# Reading a Charged, Greasy Helix Face: An Antibody Against a SPOR Domain

How does an antibody hold a surface that is crowded with positive charge, carries a small acidic patch, and hides its greasy side chains in between? That is the problem posed by this SPOR domain-containing protein from a Gammaproteobacteria bacterium. SPOR domains are small folds best known for binding peptidoglycan in the bacterial cell wall. Salt bridges can help on such a surface, but charged groups must give up water to form them, and the greasy spots reward only side chains of the right shape.

Everything said here about structure and binding comes from computation; nothing has been measured at the bench.

Target sequence: MVGLPSGWVVRVGVFQIPENAKKRRSLLDENGFNVNLEETKLNGKTAIRVFLGPFSTEEEAERMKARAVMVTNDKAFVARYP

Starting antibody, heavy and light variable domains: VH: QVQLVQSGAEVKKPGSSVKVSCKASGGISNIGRNSWVRQAPGQGLEWMGWIAPFVRKENYAQKFQGRVIITADESSNTAYMELNSLKSEDTAVYYCAKKQIIRDPSGLWVTLSALAIWGQGTMVTVSS VL: DIVLTQTPLSLPVSLGDQASISCRSSQSLVDLDGDIDLHWYLQKPGQSPKLLIYKASNRASGVPDRFSGSGSGTDFTLKISRVEAEDLGVYFCSQSLDGRKVTFGAGTKLELK

Predicted complex (target, then binder):
Amino acid sequence: MVGLPSGWVVRVGVFQIPENAKKRRSLLDENGFNVNLEETKLNGKTAIRVFLGPFSTEEEAERMKARAVMVTNDKAFVARYP
Amino acid sequence: QVQLVQSGAEVKKPGSSVKVSCKASGGISNIGRNSWVRQAPGQGLEWMGWIAPFVRKENYAQKFQGRVIITADESSNTAYMELNSLKSEDTAVYYCAKKQIIRDPSGLWVTLSALAIWGQGTMVTVSS
Amino acid sequence: DIVLTQTPLSLPVSLGDQASISCRSSQSLVDLDGDIDLHWYLQKPGQSPKLLIYKASNRASGVPDRFSGSGSGTDFTLKISRVEAEDLGVYFCSQSLDGRKVTFGAGTKLELK
Repeated sequence: MVGLPSGWVVRVGVFQIPENAKKRRSLLDENGFNVNLEETKLNGKTAIRVFLGPFSTEEEAERMKARAVMVTNDKAFVARYP
Repeated sequence: QVQLVQSGAEVKKPGSSVKVSCKASGGISNIGRNSWVRQAPGQGLEWMGWIAPFVRKENYAQKFQGRVIITADESSNTAYMELNSLKSEDTAVYYCAKKQIIRDPSGLWVTLSALAIWGQGTMVTVSS
Repeated sequence: DIVLTQTPLSLPVSLGDQASISCRSSQSLVDLDGDIDLHWYLQKPGQSPKLLIYKASNRASGVPDRFSGSGSGTDFTLKISRVEAEDLGVYFCSQSLDGRKVTFGAGTKLELK
């Protein structure tokens, strides 16, 4: 396995309950997105971030954000990766 | 609650093409993959492929690679399966199908893992 | 490709009998999340397939409790504790491990003796 390249990602949720991160991943995978998980902190506690990409351009990430919001019915954010 | 309605029966000659439509409505019907499965008379179920229209990704069974084209029109919530170079062996009922998406107790949309929503089927007959 | 082998291909019964249908996979159907990607469908004559059991043992909505699924890894069983007339038809097992290709077993025809 090779580490992910630098670029732009779409953050589609941060979950303290791992099962909810799995549900978010499964929904987005069913819609064809390339979904990644990574460990992070939320209020000092271990959490799982779900994100799409990396994408090669910010414009591509913004388009994918719009589509991800339609699928999840929830907020999403474009960010640099790492 | 989600319904899939397919186009009507077709009679085709060998060497021609057919394009079957599958319109989704109701419930959470506008997201998720559209899958296509066929069944020859008296035979079992045979998966053909799926489309994930939000990212324009398709996956086809090897048997149909090069002959099948699956597309989707987001504005009409309709998927299409086109099968080219028809042979008599392609005589079958063609189904579209989707996984069910529900809202869980925490308010998240979740995908059930199996194809639970099926169209009524479209009979395609290929004969000289 | 994952091959699903169903036995028997034909299962003659009398109403009220217990019925048992087997599905064997050429490789494990446990996915990355630990879930079992094996599902059962009933197709009655002239109808579309109807989901009965998903993830090996979970009954779909509206499916009577006389249907039960079991198994692990590669060997799976669908049981009907008391066959009713509405249960007649062809049963298929299916998998779509990792969301890629979907395969179906050849089917088991449940029919009256």

Residues are numbered sequentially along each chain, not by an antibody numbering scheme.

The site is built mostly from helices. The target's K22, K23, R24, R25 and R67 supply positive charge, D29 and E30 the acidic patch, and F15, L27, F33 and V71 the greasy surface. In the starting model, heavy R33 bonds with D29 and E30, heavy K99 pairs with E30, and light D33 pairs with R25. Each step below is judged against the baseline, meaning the best design so far.

## The tip of H1 and the crown of H3

Q: Heavy I31 in CDR-H1 touches the target's V71, and heavy V110 in CDR-H3 lies against K23. What happens with the aromatic pair I31F + V110Y?

A: The pair ranks level with the baseline, which stays as it was. F31 still touches V71 and Y110 still touches K23. Heavy T111 gains a backbone hydrogen bond to S26, while salt bridges from heavy R33 to D29 and heavy E74 to R67 disappear. Perhaps the added aromatic surface brings little because each residue keeps the same partner.

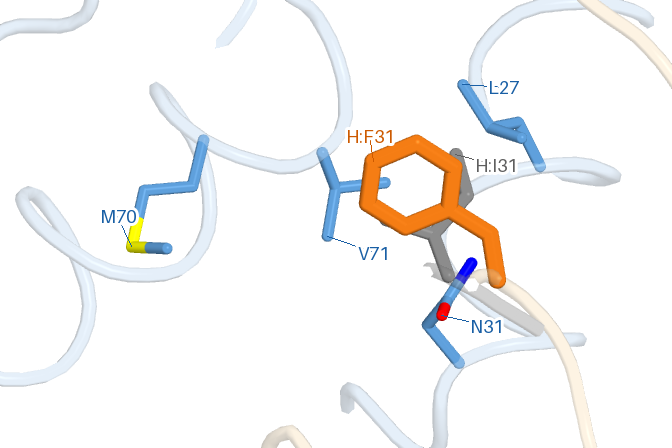
Heavy I31F near the target's L27, N31, M70 and V71; old side chain gray, new one orange, target residues blue. Only one of the repeated predictions is pictured each time, with dashes for its possible hydrogen bonds; the text goes by what most predictions agree on, which may be fewer bonds.

Q: Heavy L108 in CDR-H3 nestles against the target's F15 and N20. Can a small polar residue replace it, as in L108S?

A: This mutation underperforms the baseline in silico by a wide margin and is dropped. S108 loses both neighbors and has only a marginal contact with R24. The likely reason is lost greasy contact: serine is too short and too polar to replace leucine beside a phenylalanine.

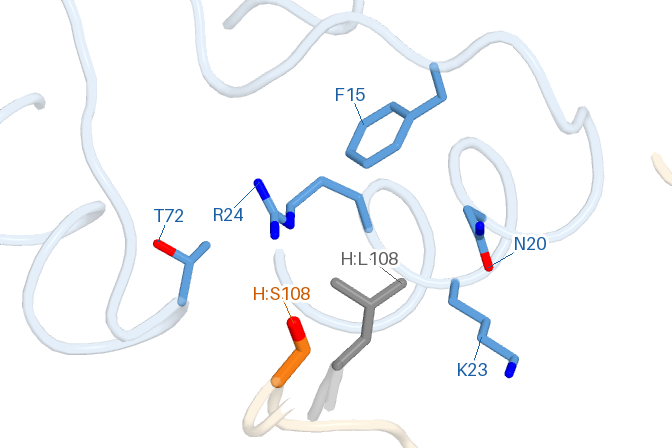
Heavy L108S near the target's F15, N20, K23, R24 and T72.

Q: Next along the loop, heavy W109 rests on the target's T72 and N73, both polar. What does the smaller W109L do?

A: It outperforms the baseline in silico and becomes the new one. L109 leaves T72 and N73 and settles against L27. Heavy A52 also gains contact with N31, though heavy L108 lets go of F15. A plausible reason is that an aliphatic side chain is better matched to a leucine than a large aromatic is to two polar residues.

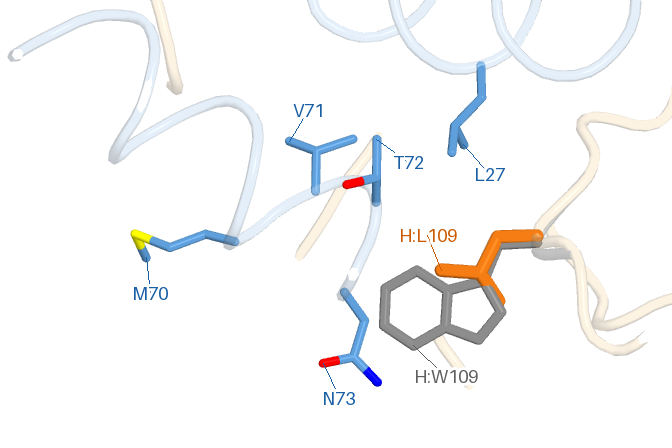
Heavy W109L near the target's L27, M70, V71, T72 and N73.

## Where H1 and H2 meet the target's helix

Q: Heavy G32 in CDR-H1 has no side chain, and its backbone hydrogen-bonds to the target's N31. Could G32R use the space to reach further?

A: The arginine variant is predicted to bind far more weakly, so the baseline stands. R32 does reach: it touches N31, and its side chain hydrogen-bonds to the backbone of V71. But heavy I31 loses V71, and heavy R33 loses both its salt bridge with D29 and its backbone-to-backbone hydrogen bond with E30. Bulk at a glycine position probably disturbs the neighbors that were already doing the work.

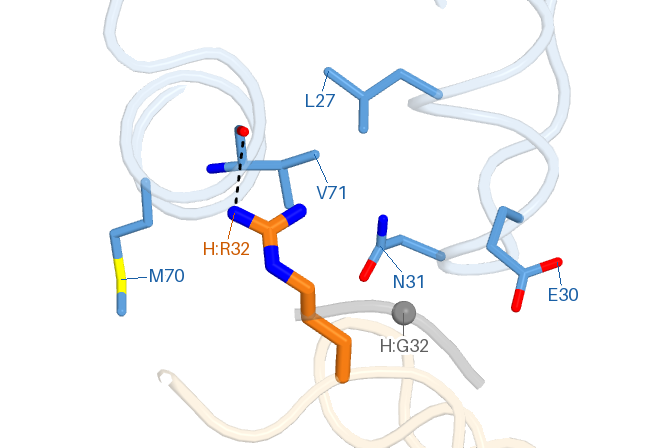
Heavy G32R near the target's L27, E30, N31, M70 and V71.

Q: Heavy F54 in CDR-H2 covers the target's R67, M70 and V71, and its backbone hydrogen-bonds to R67. Does F54I, which trades the ring for a branched aliphatic chain, suit the spot?

A: Isoleucine comes out ahead in the prediction and is carried forward. I54 keeps R67, including the backbone hydrogen bond, and V71. It gives up M70 but picks up N31 and F33. The compact side chain may simply fit better among these mixed neighbors than a flat ring does.

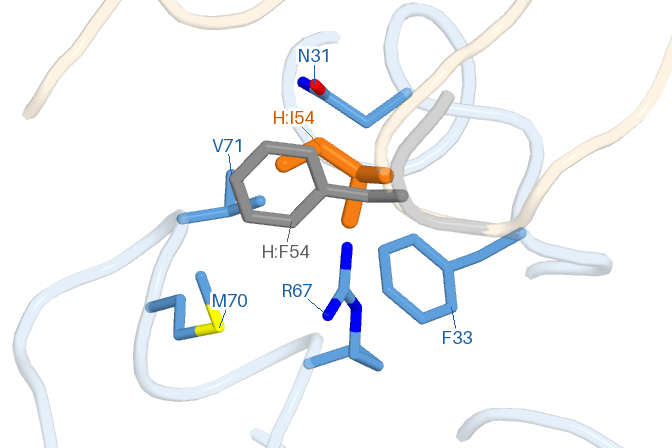
Heavy F54I near the target's N31, F33, R67, M70 and V71.

Q: Heavy I31 still sits on the target's V71. With the new baseline around it, what does I31Y change?

A: Very little: tyrosine ranks about even, and isoleucine is kept. Y31 touches M70 as well as V71, but the side chain of heavy R33 loses its hydrogen bond to the backbone of E30, and heavy L109 loses L27. The extra contact may be offset by those losses.

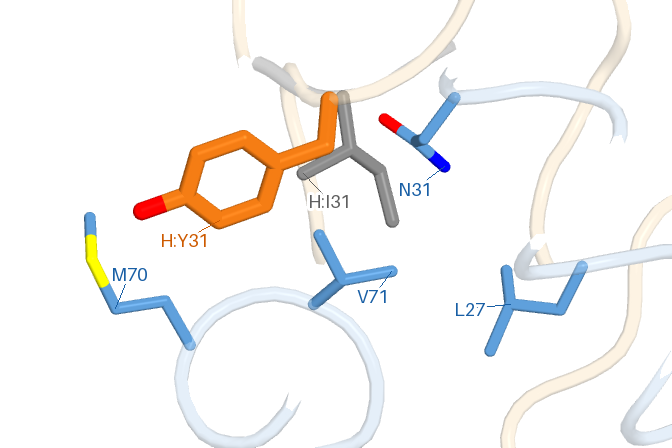
Heavy I31Y near the target's L27, N31, M70 and V71.

Q: Two CDR-H2 residues, heavy A52 and heavy K57, come close to the target's G32 without a firm hold, and A52 also nears N31. What if both change, as A52M + K57S?

A: The double mutation ranks lower than the baseline and is not kept. M52 now makes full contact with N31 and G32, while S57 has no steady contact. Heavy R33 also loses its backbone-to-backbone hydrogen bond with E30. Crowding by the longer methionine is one possible cause, but the two changes were not separated.

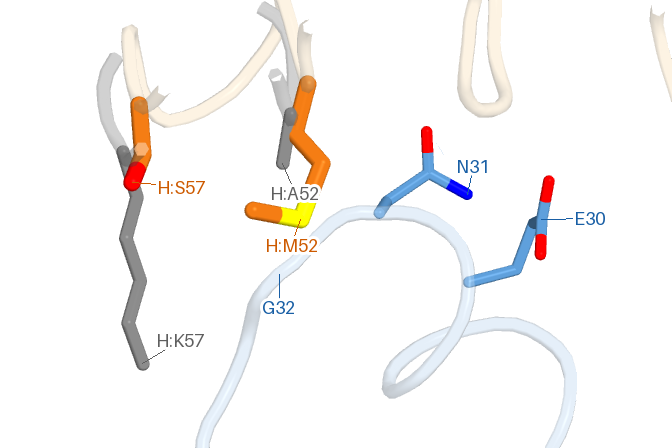
Heavy A52M and heavy K57S near the target's E30, N31 and G32.

## H3 and the light chain's L1 loop

Q: Heavy T111 in CDR-H3 touches the target's E30, and light L32 in CDR-L1 lies at the edge of contact with R25. How does T111V + light L32R fare?

A: Together they are predicted to bind more tightly, and both enter the baseline. V111 keeps E30 and adds L27, a sensible partner for a greasy side chain. Light R32 ends up near R25, a like charge that would not be expected to help. The contacts therefore point toward the valine, but no step tests either change alone.

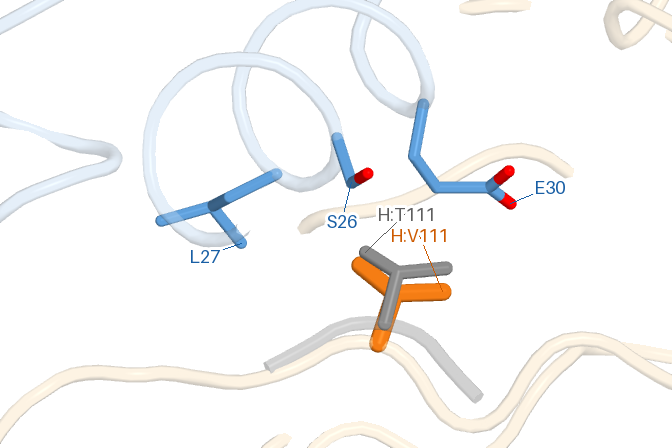
Heavy T111V near the target's S26, L27 and E30.

Q: Heavy A52 now touches the target's N31, while light D33 in CDR-L1 touches K22 and forms a salt bridge with R25. What comes of A52L + light D33E?

A: This pair falls far behind in the prediction, and the baseline is unchanged. Light E33 retains both of its contacts. The changes appear on the heavy chain: L52 adds G32, but I54 loses N31, E74 loses its salt bridge with R67, and R33 swaps its backbone-to-backbone hydrogen bond with E30 for a salt bridge to the same residue. Too much bulk at 52 is again a reasonable suspect, though the glutamate cannot be cleared.

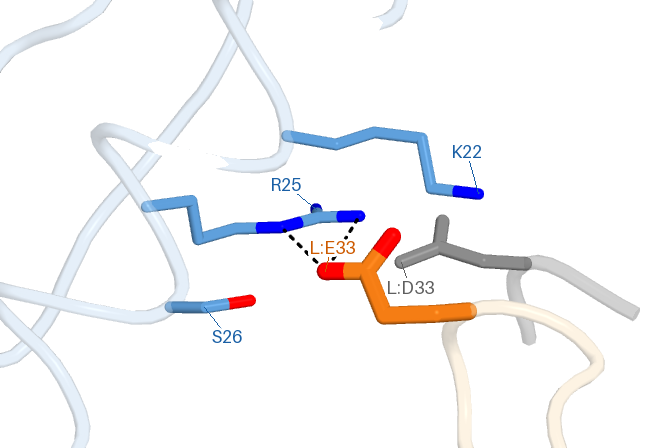
Light D33E near the target's K22, R25 and S26.

## The base of H3 and the edge of H2

Q: Heavy A114 lies in CDR-H3 but has no steady contact with the target. Does removing its methyl group, A114G, matter?

A: Apparently not; the variant ties with the baseline, which remains. G114 has no steady contact either, so the interface offers little reason for a shift.

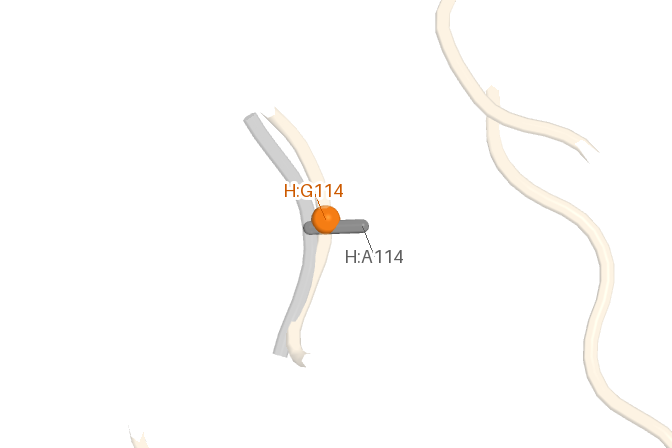
Heavy A114G, with no target residue close enough to be drawn.

Q: Heavy V55 in CDR-H2 touches the target's G32 and F33. Does one more carbon, V55I, buy anything?

A: The prediction shows no clear gain, and valine stays. I55 holds G32 and F33 and reaches M64 too. Since valine already covers the main greasy partner, the added contact may be worth little.

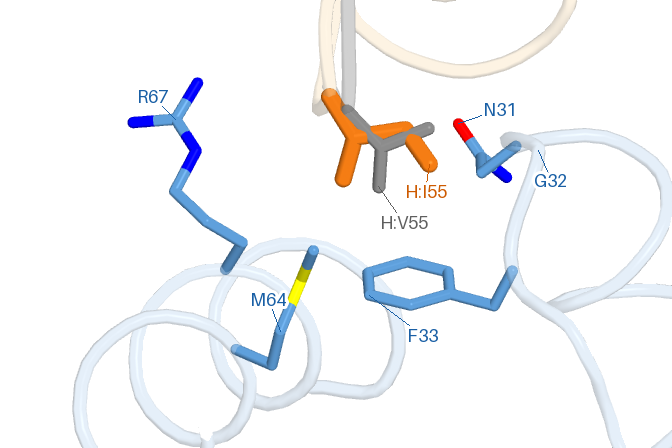
Heavy V55I near the target's N31, G32, F33, M64 and R67.

## Charges around the rim

Q: Light D98 in CDR-L3 hovers near the target's D29, acid facing acid. Does the neutral light D98T help?

A: It is predicted to bind about as tightly as the baseline, so the aspartate is retained. T98 has no steady contact. The original contact was marginal, which probably leaves little repulsion to relieve.

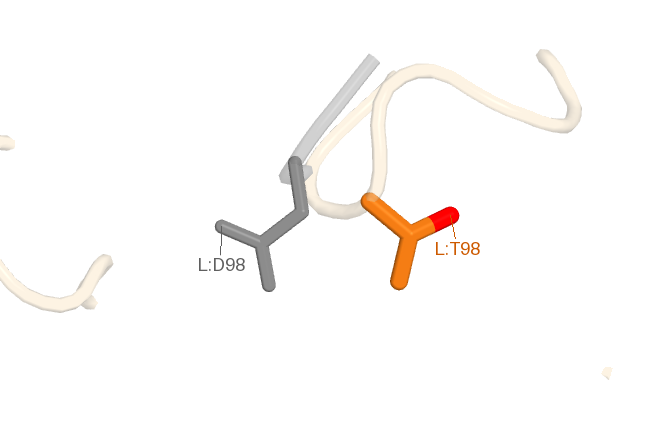
Light D98T, with no target residue close enough to be drawn.

Q: Heavy D104 in CDR-H3 forms a salt bridge with the target's K23. What does D104G, which deletes it, cost?

A: Nothing noticeable: glycine comes out level in the prediction, and the baseline holds. G104 has no steady contact at all. One inference is that the bridge's attraction is largely spent on stripping water from both charges.

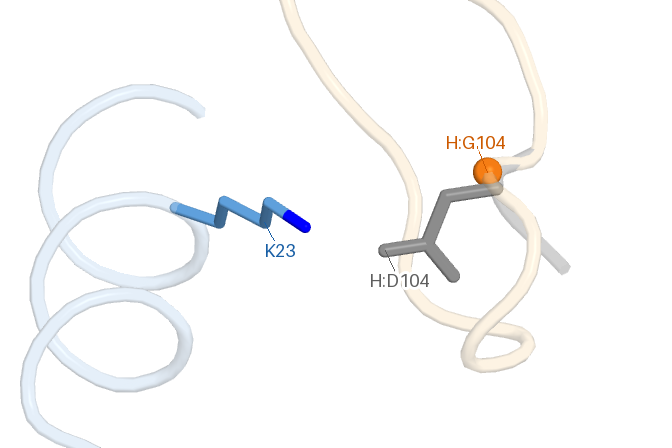
Heavy D104G near the target's K23.

Q: Can an acid be added against the same lysine? Heavy V110 already touches the target's K23, and the step pairs V110E with light D98Q.

A: The combination is a near tie, and neither change is adopted. E110 keeps its contact with K23 and adds a salt bridge, while light Q98 remains only marginally close to D29. Heavy R56 also drifts toward R67, a like charge. As with D104, a bridge to K23 may bring little net benefit.

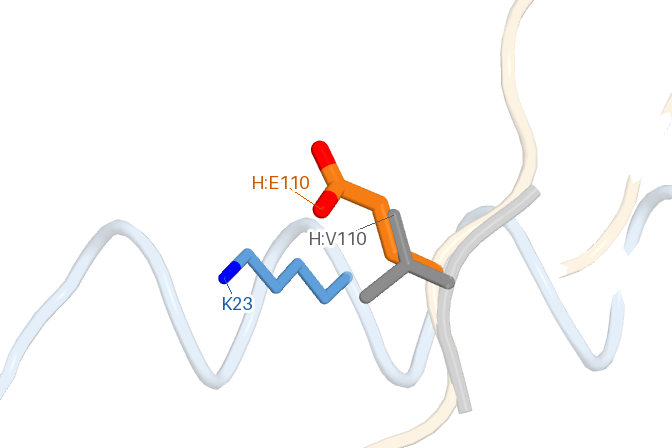
Heavy V110E near the target's K23.

Q: Heavy R56 in CDR-H2 has no steady contact in the baseline. Is its side chain needed, or will R56G do?

A: Glycine performs on a par with arginine in silico, and the baseline keeps R56. Neither residue has a steady target contact, which fits the flat result.

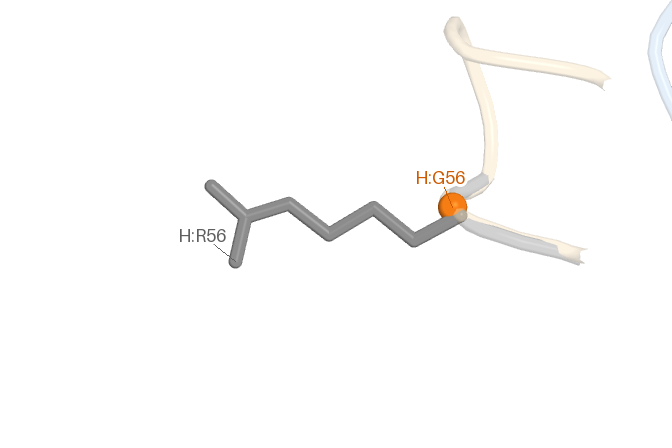
Heavy R56G, with no target residue close enough to be drawn.

## The tip of H1, polar this time

Q: Heavy I31 rests on the target's V71. What if it becomes polar, as I31Q?

A: The ranking barely moves, and isoleucine stays in the baseline. Q31 still touches V71 and adds side-chain hydrogen bonds to N31 and to the backbone of V71. Those bonds may only repay the cost of burying a polar group.

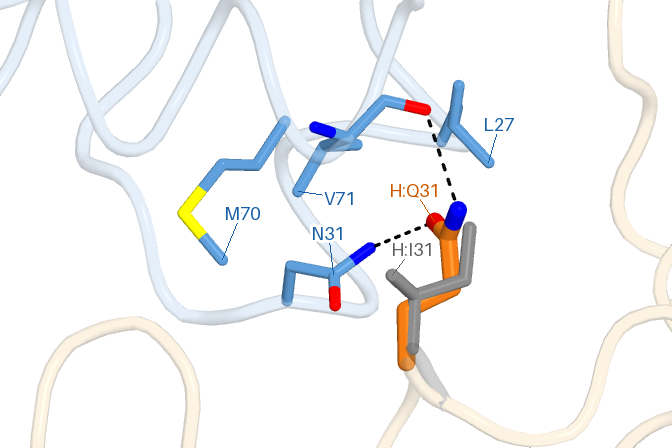
Heavy I31Q near the target's L27, N31, M70 and V71.

## The finished interface

The best design carries heavy F54I, W109L and T111V with light L32R. It ranks far above the starting antibody, and its modelled interface is a confident one, though whether it binds remains unknown.

Final antibody, heavy and light variable domains: VH: QVQLVQSGAEVKKPGSSVKVSCKASGGISNIGRNSWVRQAPGQGLEWMGWIAPIVRKENYAQKFQGRVIITADESSNTAYMELNSLKSEDTAVYYCAKKQIIRDPSGLLVVLSALAIWGQGTMVTVSS VL: DIVLTQTPLSLPVSLGDQASISCRSSQSLVDRDGDIDLHWYLQKPGQSPKLLIYKASNRASGVPDRFSGSGSGTDFTLKISRVEAEDLGVYFCSQSLDGRKVTFGAGTKLELK

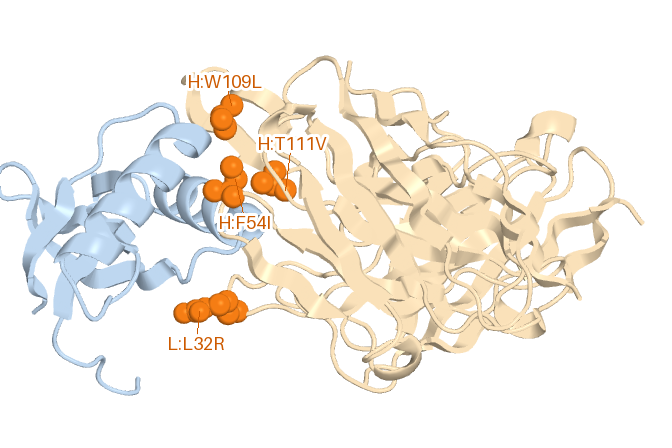
The whole final complex, target pale blue and binder pale orange, with side chains that differ from the start as orange spheres.

## What this target wants from a binder

The predictions favor a greasy center in H3. Position 108 wants an aliphatic side chain beside N20 and F15, and serine there is heavily penalized. Position 109 prefers leucine, facing L27, to tryptophan. Valine at 111 may strengthen the same patch, but it was tried only alongside light L32R.

In H2, isoleucine at 54 is favored over phenylalanine, and valine at 55 is already sufficient. Position 52 seems to want something small, since both designs with a larger residue there fell behind, each with a second mutation in play. In H1, position 32 should stay glycine rather than arginine. Position 31 is tolerant: aromatic, aliphatic and polar residues all kept V71 and ranked alike.

Heavy R33 deserves protection. Its backbone-to-backbone hydrogen bond with E30 was lost in three designs, and all three ranked lower, though that is an association rather than proof. R33 itself, like K99 opposite E30, was never varied.

Finally, the predictions do not favor chasing every charge. Removing a salt bridge to K23 cost nothing visible, and adding one, alongside another change, gained nothing visible. Shape-matched greasy contacts look like the better investment, with the acidic patch left to the arginine and lysine that already face it.